Biochemist: The surface to cover belongs to an ImmA/IrrE family metallo-endopeptidase from Vibrio, and the chain shown may be only one of its domains. The site combines the target's N-terminal helix, from Ser4 to Ala9, with nearby Asn2 and Tyr13, and a second stretch around Gln104, Lys109, Pro110 and Arg141. It is partly greasy and partly charged.
Target sequence: MNASQVLAAYWDYKLPVNVEDIAYKMGIKINKTRDDNHGSAYIDENGNKAINIDDSMPYSRQRYAIAHEIGHHVLGHVIDNGEKFYYYGHIESCENDAHLFARQLTMAKPVIDHILGAADISSVEQMSSIFGIEASKMRVRLKELKLV
Starting binder sequence: QISADLILTALEQALKAIEENKDEEHKLRAAILLRKAINSLRKRMELSPDQEKRLEKLKEATTEVIAEALEAQENGSTSSPSEEFDERRRRRR

In silico complex, binder last:
Amino acid sequence: MNASQVLAAYWDYKLPVNVEDIAYKMGIKINKTRDDNHGSAYIDENGNKAINIDDSMPYSRQRYAIAHEIGHHVLGHVIDNGEKFYYYGHIESCENDAHLFARQLTMAKPVIDHILGAADISSVEQMSSIFGIEASKMRVRLKELKLV
Amino acid sequence: QISADLILTALEQALKAIEENKDEEHKLRAAILLRKAINSLRKRMELSPDQEKRLEKLKEATTEVIAEALEAQENGSTSSPSEEFDERRRRRR
């Protein structure tokens, strides 16, 4: 499964992307913690998919972090062995793939193309606000799409 | 008063037309509109078990069209919202 398939199945077609609603519909539990800046994805003791998210961050950062951890579950980076610890998703290639998934889930190209077609939207800051994603992540996405 | 069977037939015909469209961007927009129409039917009408099965198959097929169109745009774009975005930014200067 990929980000486009997740959006097609679970997204309500509103911006900002409600990543918590998507996780809910996928059966992924989100635990809000004051953890030491780690988002994590794991399988809990009952066999349920789960995510820990540091809720002390601005929600724009939480949105992306949640999408990133959904990516680890979708991309098969999480080991189902009954342990509540991190999985192999700390290796660089798994993290890069989860980041790409997060960008595609929260800032899908066709949605960006639609917004750019609107007469009054022309800055990274406006795009960042509409998508509910911090400007640095929005810039990375726009560069990836060759739009800047 | 339009029956649920007539509406379902119309939505199924619309899906066929969408699936035959070669323009992935128009296909995506039309499939999203079809998905909204499917949701509206479910909200407004009480459906028989057979009608629910037809609607669920229609929703699943529409979801596949949306997924394929999103994938095509993520993987296949060679043009040109980037050119428009760059021009608009330059003009603001």

Structural biologist: The binder is a small helical protein. Its helix 2 offers Leu28, Ile32 and Arg35, while helix 3 supplies most of the rest, from Thr63 to Glu74. Structures and outcomes alike, whether up, down or unchanged, are computed estimates, not measurements.

Biochemist: Start with Gln73→Leu, in helix 3 of the binder. How does it fare?

Structural biologist: Predicted affinity is higher than for the starting design, so the change is kept. Gln73 lies against the target's Pro110, and Leu73 does the same, although the binder's Leu28 loses its own contact with that proline. A likely reason is that a nonpolar side chain suits proline better than a polar amide does.

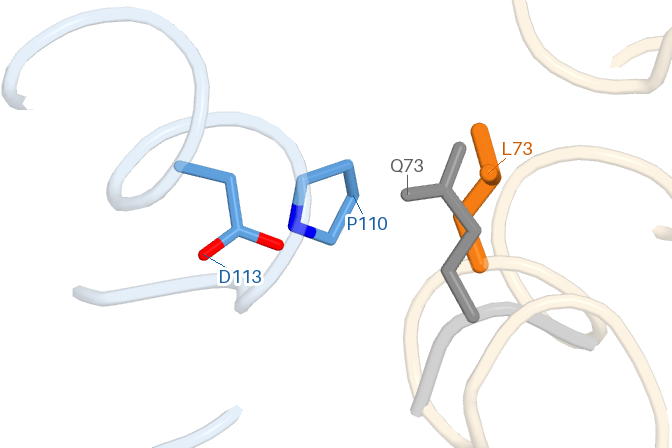
Gln73→Leu in close-up, with the old side chain gray, the new one orange and the target's Pro110 and Asp113 blue. Only one of the repeated predictions is pictured each time, with dashes for its possible hydrogen bonds; the discussion ignores those that don't recur across predictions.

Biochemist: On that new best design, take Leu70→Tyr, Arg92→Leu and Arg93→Gln together.

Structural biologist: This mutant is predicted to impair binding, and the best design so far stays as it was. Leu70 rests on the target's Ser4, Leu7 and Ala8; Tyr70 keeps Ser4 but trades the other two for Trp11 and Pro110. Near the binder's C-terminus, Leu92 gains contact with the target's Leu116 and Ser123, Gln93 only grazes Val124, and Arg89 reaches Leu147. The binder also moves on the target. The lost contacts with Leu7 and Ala8 may matter, but three changes together can't assign the blame.

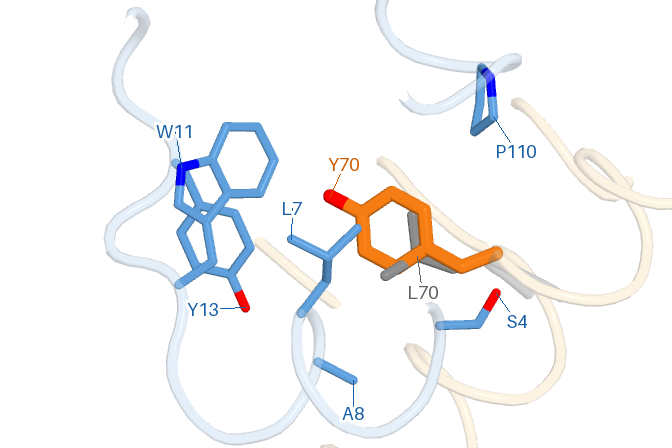
Leu70→Tyr in close-up, with the target's Ser4, Leu7, Ala8, Trp11, Tyr13 and Pro110.

Biochemist: Next, Glu71→Asp, Leu73→Ile and Glu74→Asp, again in one mutant.

Structural biologist: The calculation disfavors it, so none of the three is kept. Glu71 hydrogen-bonds to the target's Asn2 and lies against Asn2 and Ser4. Asp71 keeps the hydrogen bond, and its backbone adds one to Ser4. Ile73 still meets Pro110 and also touches Lys109. Asp74 retains the salt bridge with the target's Arg141 and the hydrogen bond to the backbone of Lys109, but loses side-chain packing against Lys109. As the binder resettles, its Glu25 comes near the target's Asp113; that like-charge pairing may contribute to the loss.

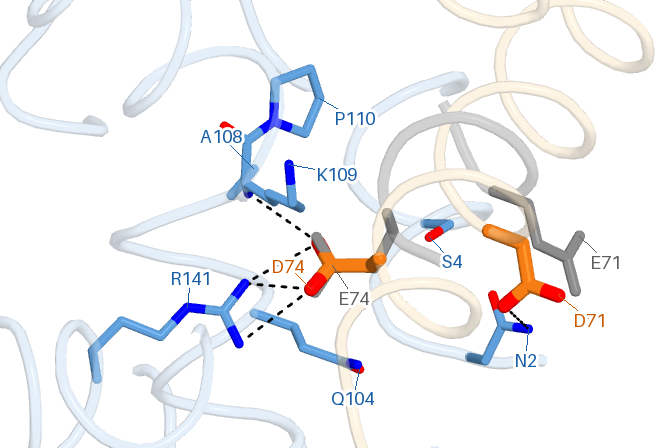
Glu74→Asp and Glu71→Asp in close-up, with the target's Asn2, Ser4, Gln104, Ala108, Lys109, Pro110 and Arg141.

Biochemist: What about Ile66→Tyr, Glu71→Met and Leu73→Ile combined?

Structural biologist: Predicted affinity is much lower, and the best design is unchanged. Before the changes, Ile66 sits on the target's Ala8, Glu71 bonds to Asn2 and Leu73 covers Pro110. Afterwards the modelled placement is too uncertain for its contacts to be read. Methionine can't replace the charged, hydrogen-bonding end of Glu71, which may be part of the problem, but the three effects can't be separated.

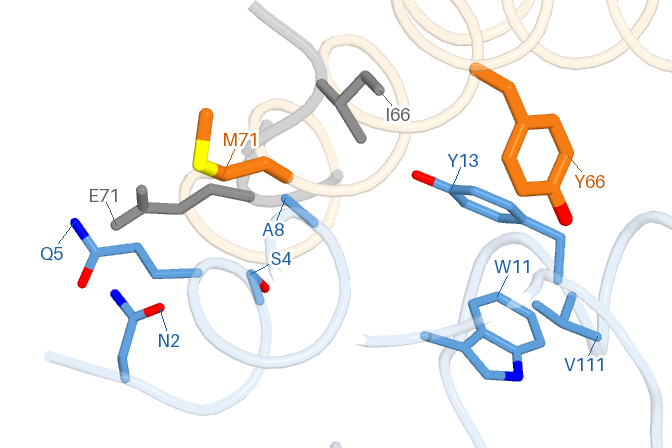
Glu71→Met and Ile66→Tyr in close-up, with the target's Asn2, Ser4, Gln5, Ala8, Trp11, Tyr13 and Val111.

Biochemist: Now a single change in helix 3, Thr63→Val.

Structural biologist: It is predicted to impair binding, and Thr63 stays. Yet valine, much the same size as threonine, rests on the target's Ala8 and Ala9 just as threonine does. The contacts don't explain the drop.

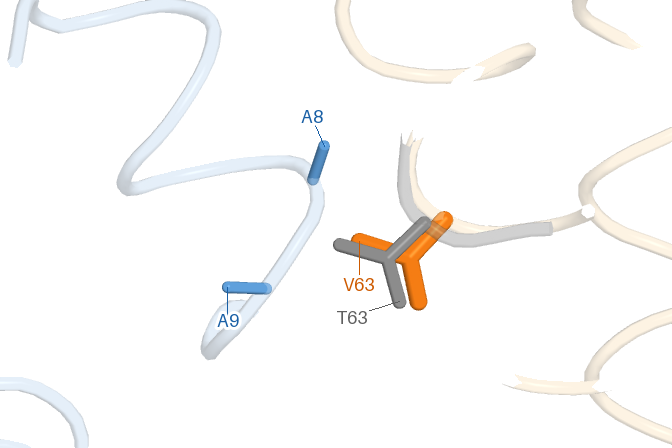
Thr63→Val in close-up, with the target's Ala8 and Ala9.

Biochemist: And Ile66→Lys, on its own?

Structural biologist: Predicted affinity is lower, so isoleucine remains. Ile66 lies on the target's Ala8. Lys66 still touches Ala8, reaches Tyr13 and hydrogen-bonds to the backbone of Ala8. However, the binder moves, and its Arg35 gives up its own hydrogen bond to that backbone. One polar contact seems to be swapped for another, while a charge probably sits less comfortably than isoleucine against alanine.

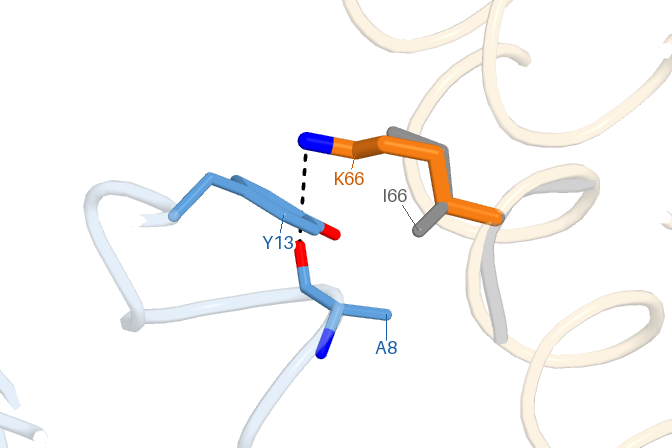
Ile66→Lys in close-up, with the target's Ala8 and Tyr13.

Biochemist: Back to position 70, this time with Leu70→His.

Structural biologist: The calculation sees no real difference, and leucine is retained. His70 keeps the target's Ser4 and Leu7, loses Ala8, and adds Pro110 and Tyr13, with a hydrogen bond to the tyrosine. Around it, the binder's Leu28 meets Pro110, Ile66 meets Tyr13, and Arg35 hydrogen-bonds to the backbone of Trp11. The new polar contacts perhaps offset the loss of a greasy side chain.

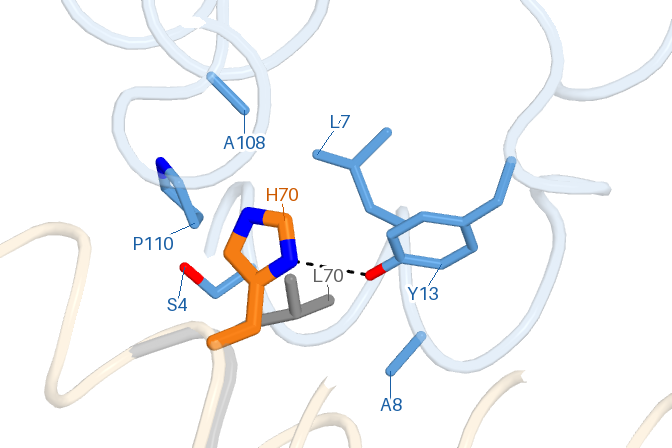
Leu70→His in close-up, with the target's Ser4, Leu7, Ala8, Tyr13, Ala108 and Pro110.

Biochemist: In helix 2, consider Arg35→Leu.

Structural biologist: Predicted affinity is about the same, and the best design so far keeps its arginine. Arg35 hydrogen-bonds to the backbone of the target's Ala8 and Ala9. Leu35 can't, but it lies against Tyr13 instead, and the binder adjusts its position. Greasy contact with an aromatic ring may make up for the lost hydrogen bonds.

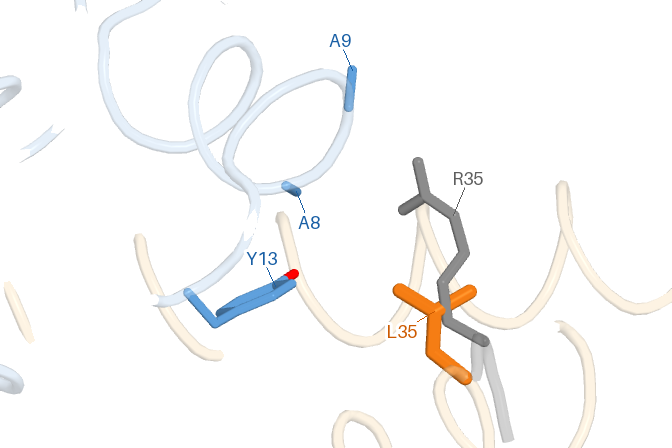
Arg35→Leu in close-up, with the target's Ala8, Ala9 and Tyr13.

Biochemist: Then Arg35→Met, Thr63→Lys and Leu70→Ala as a set.

Structural biologist: This set is strongly disfavored by the calculation and is dropped. The three original residues cover the target's Ser4, Leu7, Ala8 and Ala9, but no reliable placement emerges for the mutant. Alanine is much smaller than leucine, so lost greasy surface at position 70 is one plausible factor. The set doesn't show which change does the damage.

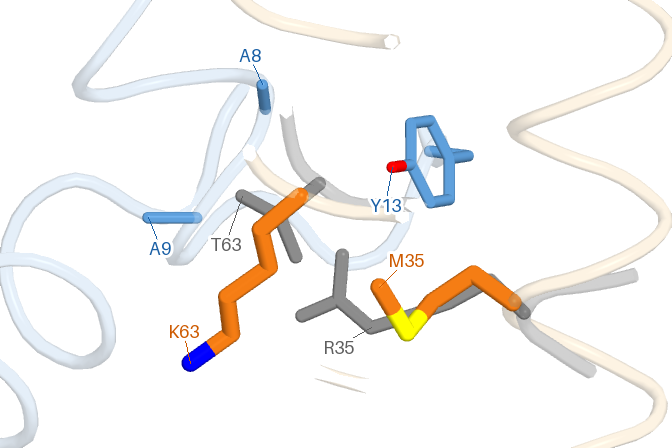
Arg35→Met and Thr63→Lys in close-up, the mutant laid onto the earlier design's pose, with the target's Ala8, Ala9 and Tyr13.

Biochemist: Another set, all in helix 3: Ala67→Gly, Glu71→Arg and Leu73→Phe.

Structural biologist: Predicted affinity falls by a large margin, and nothing is carried forward. Ala67 touches the target's Gln5, Glu71 bonds to Asn2, and Leu73 covers Pro110. The mutant's binding position can't be modelled with confidence, so its new contacts are unknown. Glu71→Arg reverses a charge at a hydrogen-bonding position, which may hurt, but its share can't be isolated.

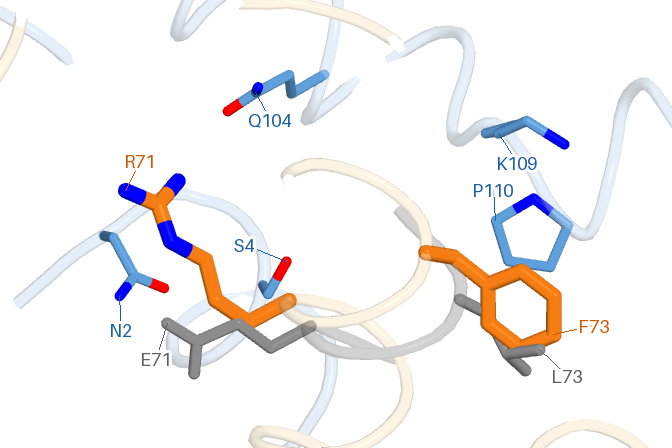
Glu71→Arg and Leu73→Phe in close-up, with the target's Asn2, Ser4, Gln104, Lys109 and Pro110.

Biochemist: Position 73 alone now, with Leu73→Asp.

Structural biologist: It is predicted to impair binding severely, so leucine stays. Leu73 rests on the target's Pro110; with aspartate, the binder no longer has a trustworthy modelled position. A negative charge is probably a poor match for that nonpolar proline.

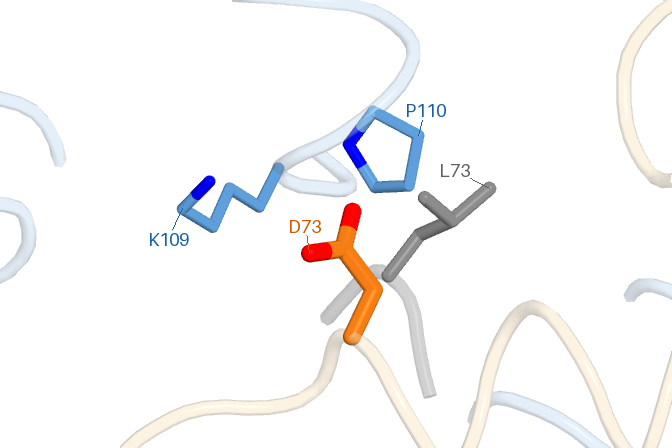
Leu73→Asp in close-up, with the target's Lys109 and Pro110.

Biochemist: How do three aromatic replacements do together: Ile32→Phe, Leu70→Tyr and Leu73→Phe?

Structural biologist: Predicted affinity is far lower, and the best design remains as it was. Even so, most contacts survive. Phe32 still meets the target's Tyr13, Phe73 still meets Pro110, and Tyr70 holds Ser4 and Leu7 while exchanging Ala8 for Pro110. The added bulk might strain the fit, but the contacts don't account for so large a drop, nor do they single out one change.

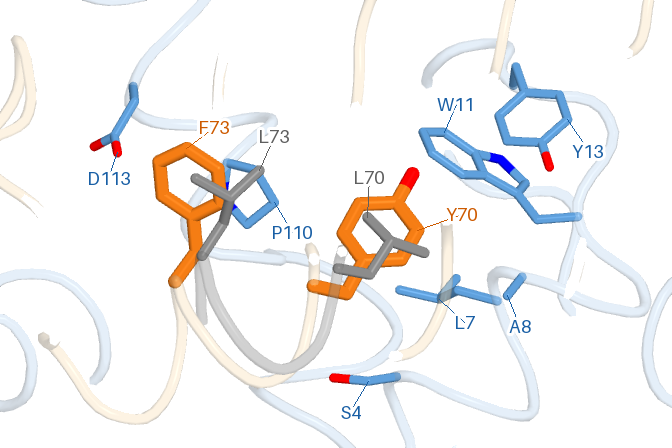
Leu70→Tyr and Leu73→Phe in close-up, with the target's Ser4, Leu7, Ala8, Trp11, Tyr13, Pro110 and Asp113.

Biochemist: At the far end of helix 3, what does Glu74→Lys do?

Structural biologist: The calculation disfavors it heavily, and glutamate is kept. Glu74 forms a salt bridge with the target's Arg141, hydrogen-bonds to the backbone of Lys109, and lies against Lys109 and Gln104. Lys74 leaves only faint contacts there. The binder moves: Leu28 gains Pro110 and Glu71 gains hydrogen bonds to Ser4, but Leu70 loses Ala8. The likeliest reason is charge, since lysine faces two positive target residues where glutamate complements them.

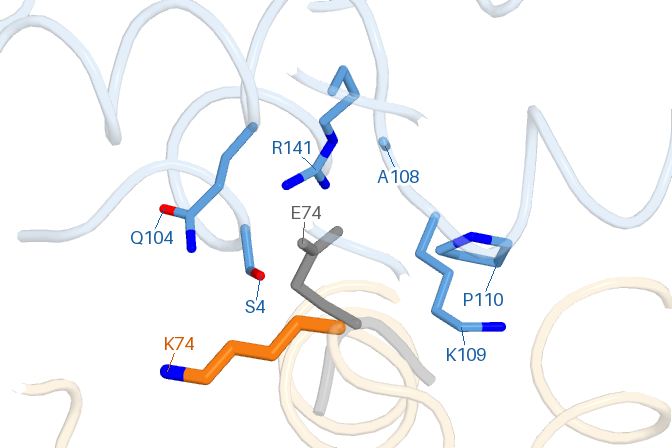
Glu74→Lys in close-up, with the target's Ser4, Gln104, Ala108, Lys109, Pro110 and Arg141.

Biochemist: Consider Glu71→Asp, Pro81→Gly and Arg92→Leu in one mutant.

Structural biologist: Predicted affinity is higher, and all three changes join Leu73 in the best design so far. Asp71 keeps the hydrogen bond to the target's Asn2, and its backbone adds one to Ser4. Position 81, in a loop, has no lasting contact with the target before or after. Arg92, in helix 4, has none either, but Leu92 settles against the target's Leu116, Leu142, Leu147 and Val148 as the binder shifts. Leucine plausibly suits that greasy cluster, though the gain belongs to the set and can't be divided.

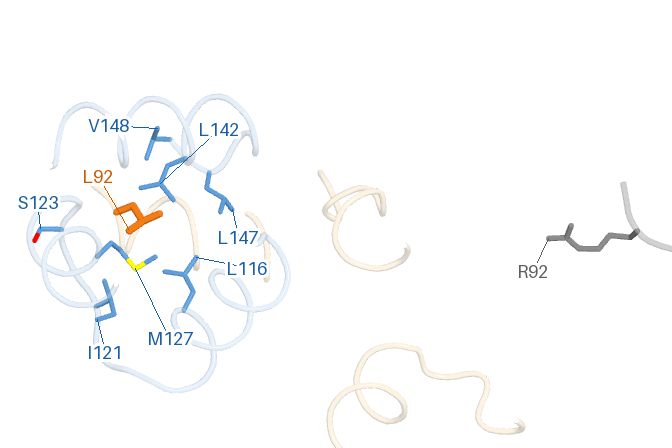
Arg92→Leu in close-up, the old binder laid onto the new pose, with the target's Leu116, Ile121, Ser123, Met127, Leu142, Leu147 and Val148.

Biochemist: On this updated design, try the neighboring Arg91→Val.

Structural biologist: The predicted effect is neutral, so arginine stays. Arg91 makes only passing contact with the target, around Leu116 and the loop from Ala119 to Ser123, and Val91 makes no stable contact. The binder shifts a little differently onto the target, and Leu92 loses Leu142. Arg91 probably contributes little, so there is little to lose.

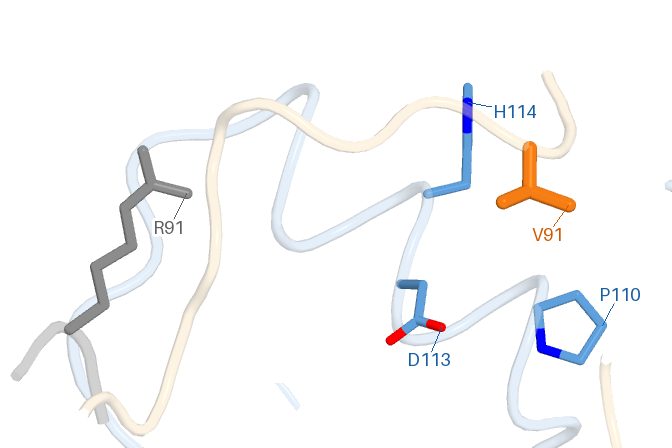
Arg91→Val in close-up, the old binder laid onto the new pose, with the target's Pro110, Asp113 and His114.

Biochemist: And Leu70→Tyr by itself, on the same design?

Structural biologist: It is predicted to impair binding, and leucine holds its place. Tyr70 keeps the target's Ser4 and picks up Trp11 and Pro110, but gives up Leu7 and Ala8. Here the change stands alone, so the loss is its own. Tyrosine's larger, partly polar side chain is probably a poorer match than leucine for this small greasy patch.

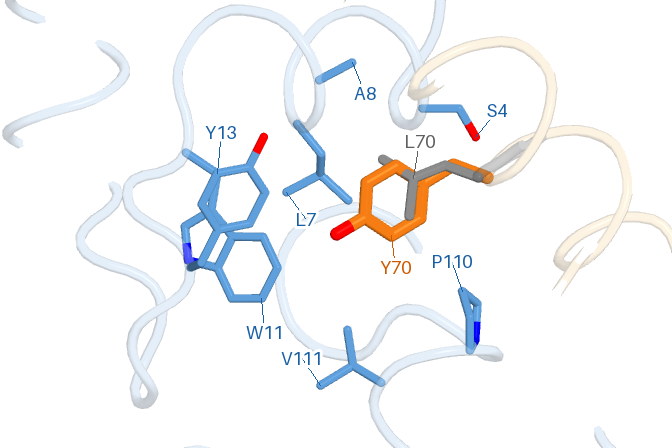
Leu70→Tyr in close-up, with the target's Ser4, Leu7, Ala8, Trp11, Tyr13, Pro110 and Val111.

Biochemist: Which design leads overall, and what does it carry?

Structural biologist: The best overall is the one with Glu71→Asp, Gln73→Leu, Pro81→Gly and Arg92→Leu. Its predicted affinity is far higher than the starting design's, and its modelled interface is confident.
Final binder sequence: QISADLILTALEQALKAIEENKDEEHKLRAAILLRKAINSLRKRMELSPDQEKRLEKLKEATTEVIAEALDALENGSTSSGSEEFDERRRRLR

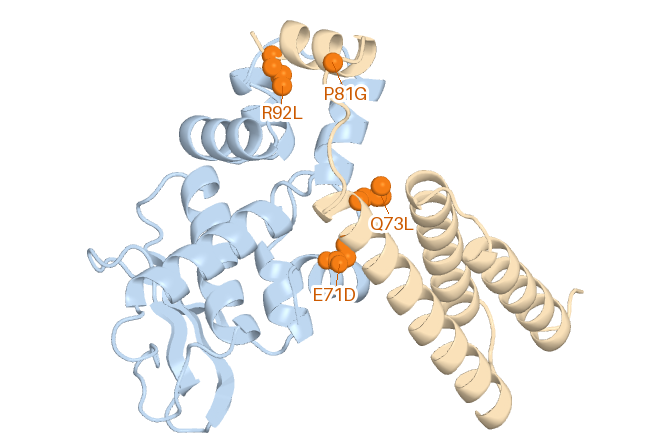
The whole final complex, target pale blue and binder pale orange, with the side chains that differ from the start as orange spheres.

Biochemist: So what does this target want from a binder?

Structural biologist: The predictions favor a greasy residue at 73, against the target's Pro110: leucine beats glutamine, and aspartate is strongly disfavored. Isoleucine and phenylalanine appear there only in losing sets, so they remain unresolved. Position 74 wants a negative charge for Arg141 and the Lys109 backbone, and lysine is the thing to avoid. Aspartate there is untested alone.

At 70, leucine suits Ser4, Leu7 and Ala8; histidine is tolerated, tyrosine is not. Isoleucine is preferred to lysine at 66, and threonine to valine at 63, for reasons the contacts don't show. Position 35 accepts arginine or leucine.

An acid at 71 can bond to Asn2. Aspartate there belongs to one winning set and one losing set, so its own value is open. The same caution applies to leucine at 92, which reaches the greasy cluster around Leu116 and Leu142, while position 91 looks permissive. Ile32 and Ala67 also touch the target, but neither is tested alone.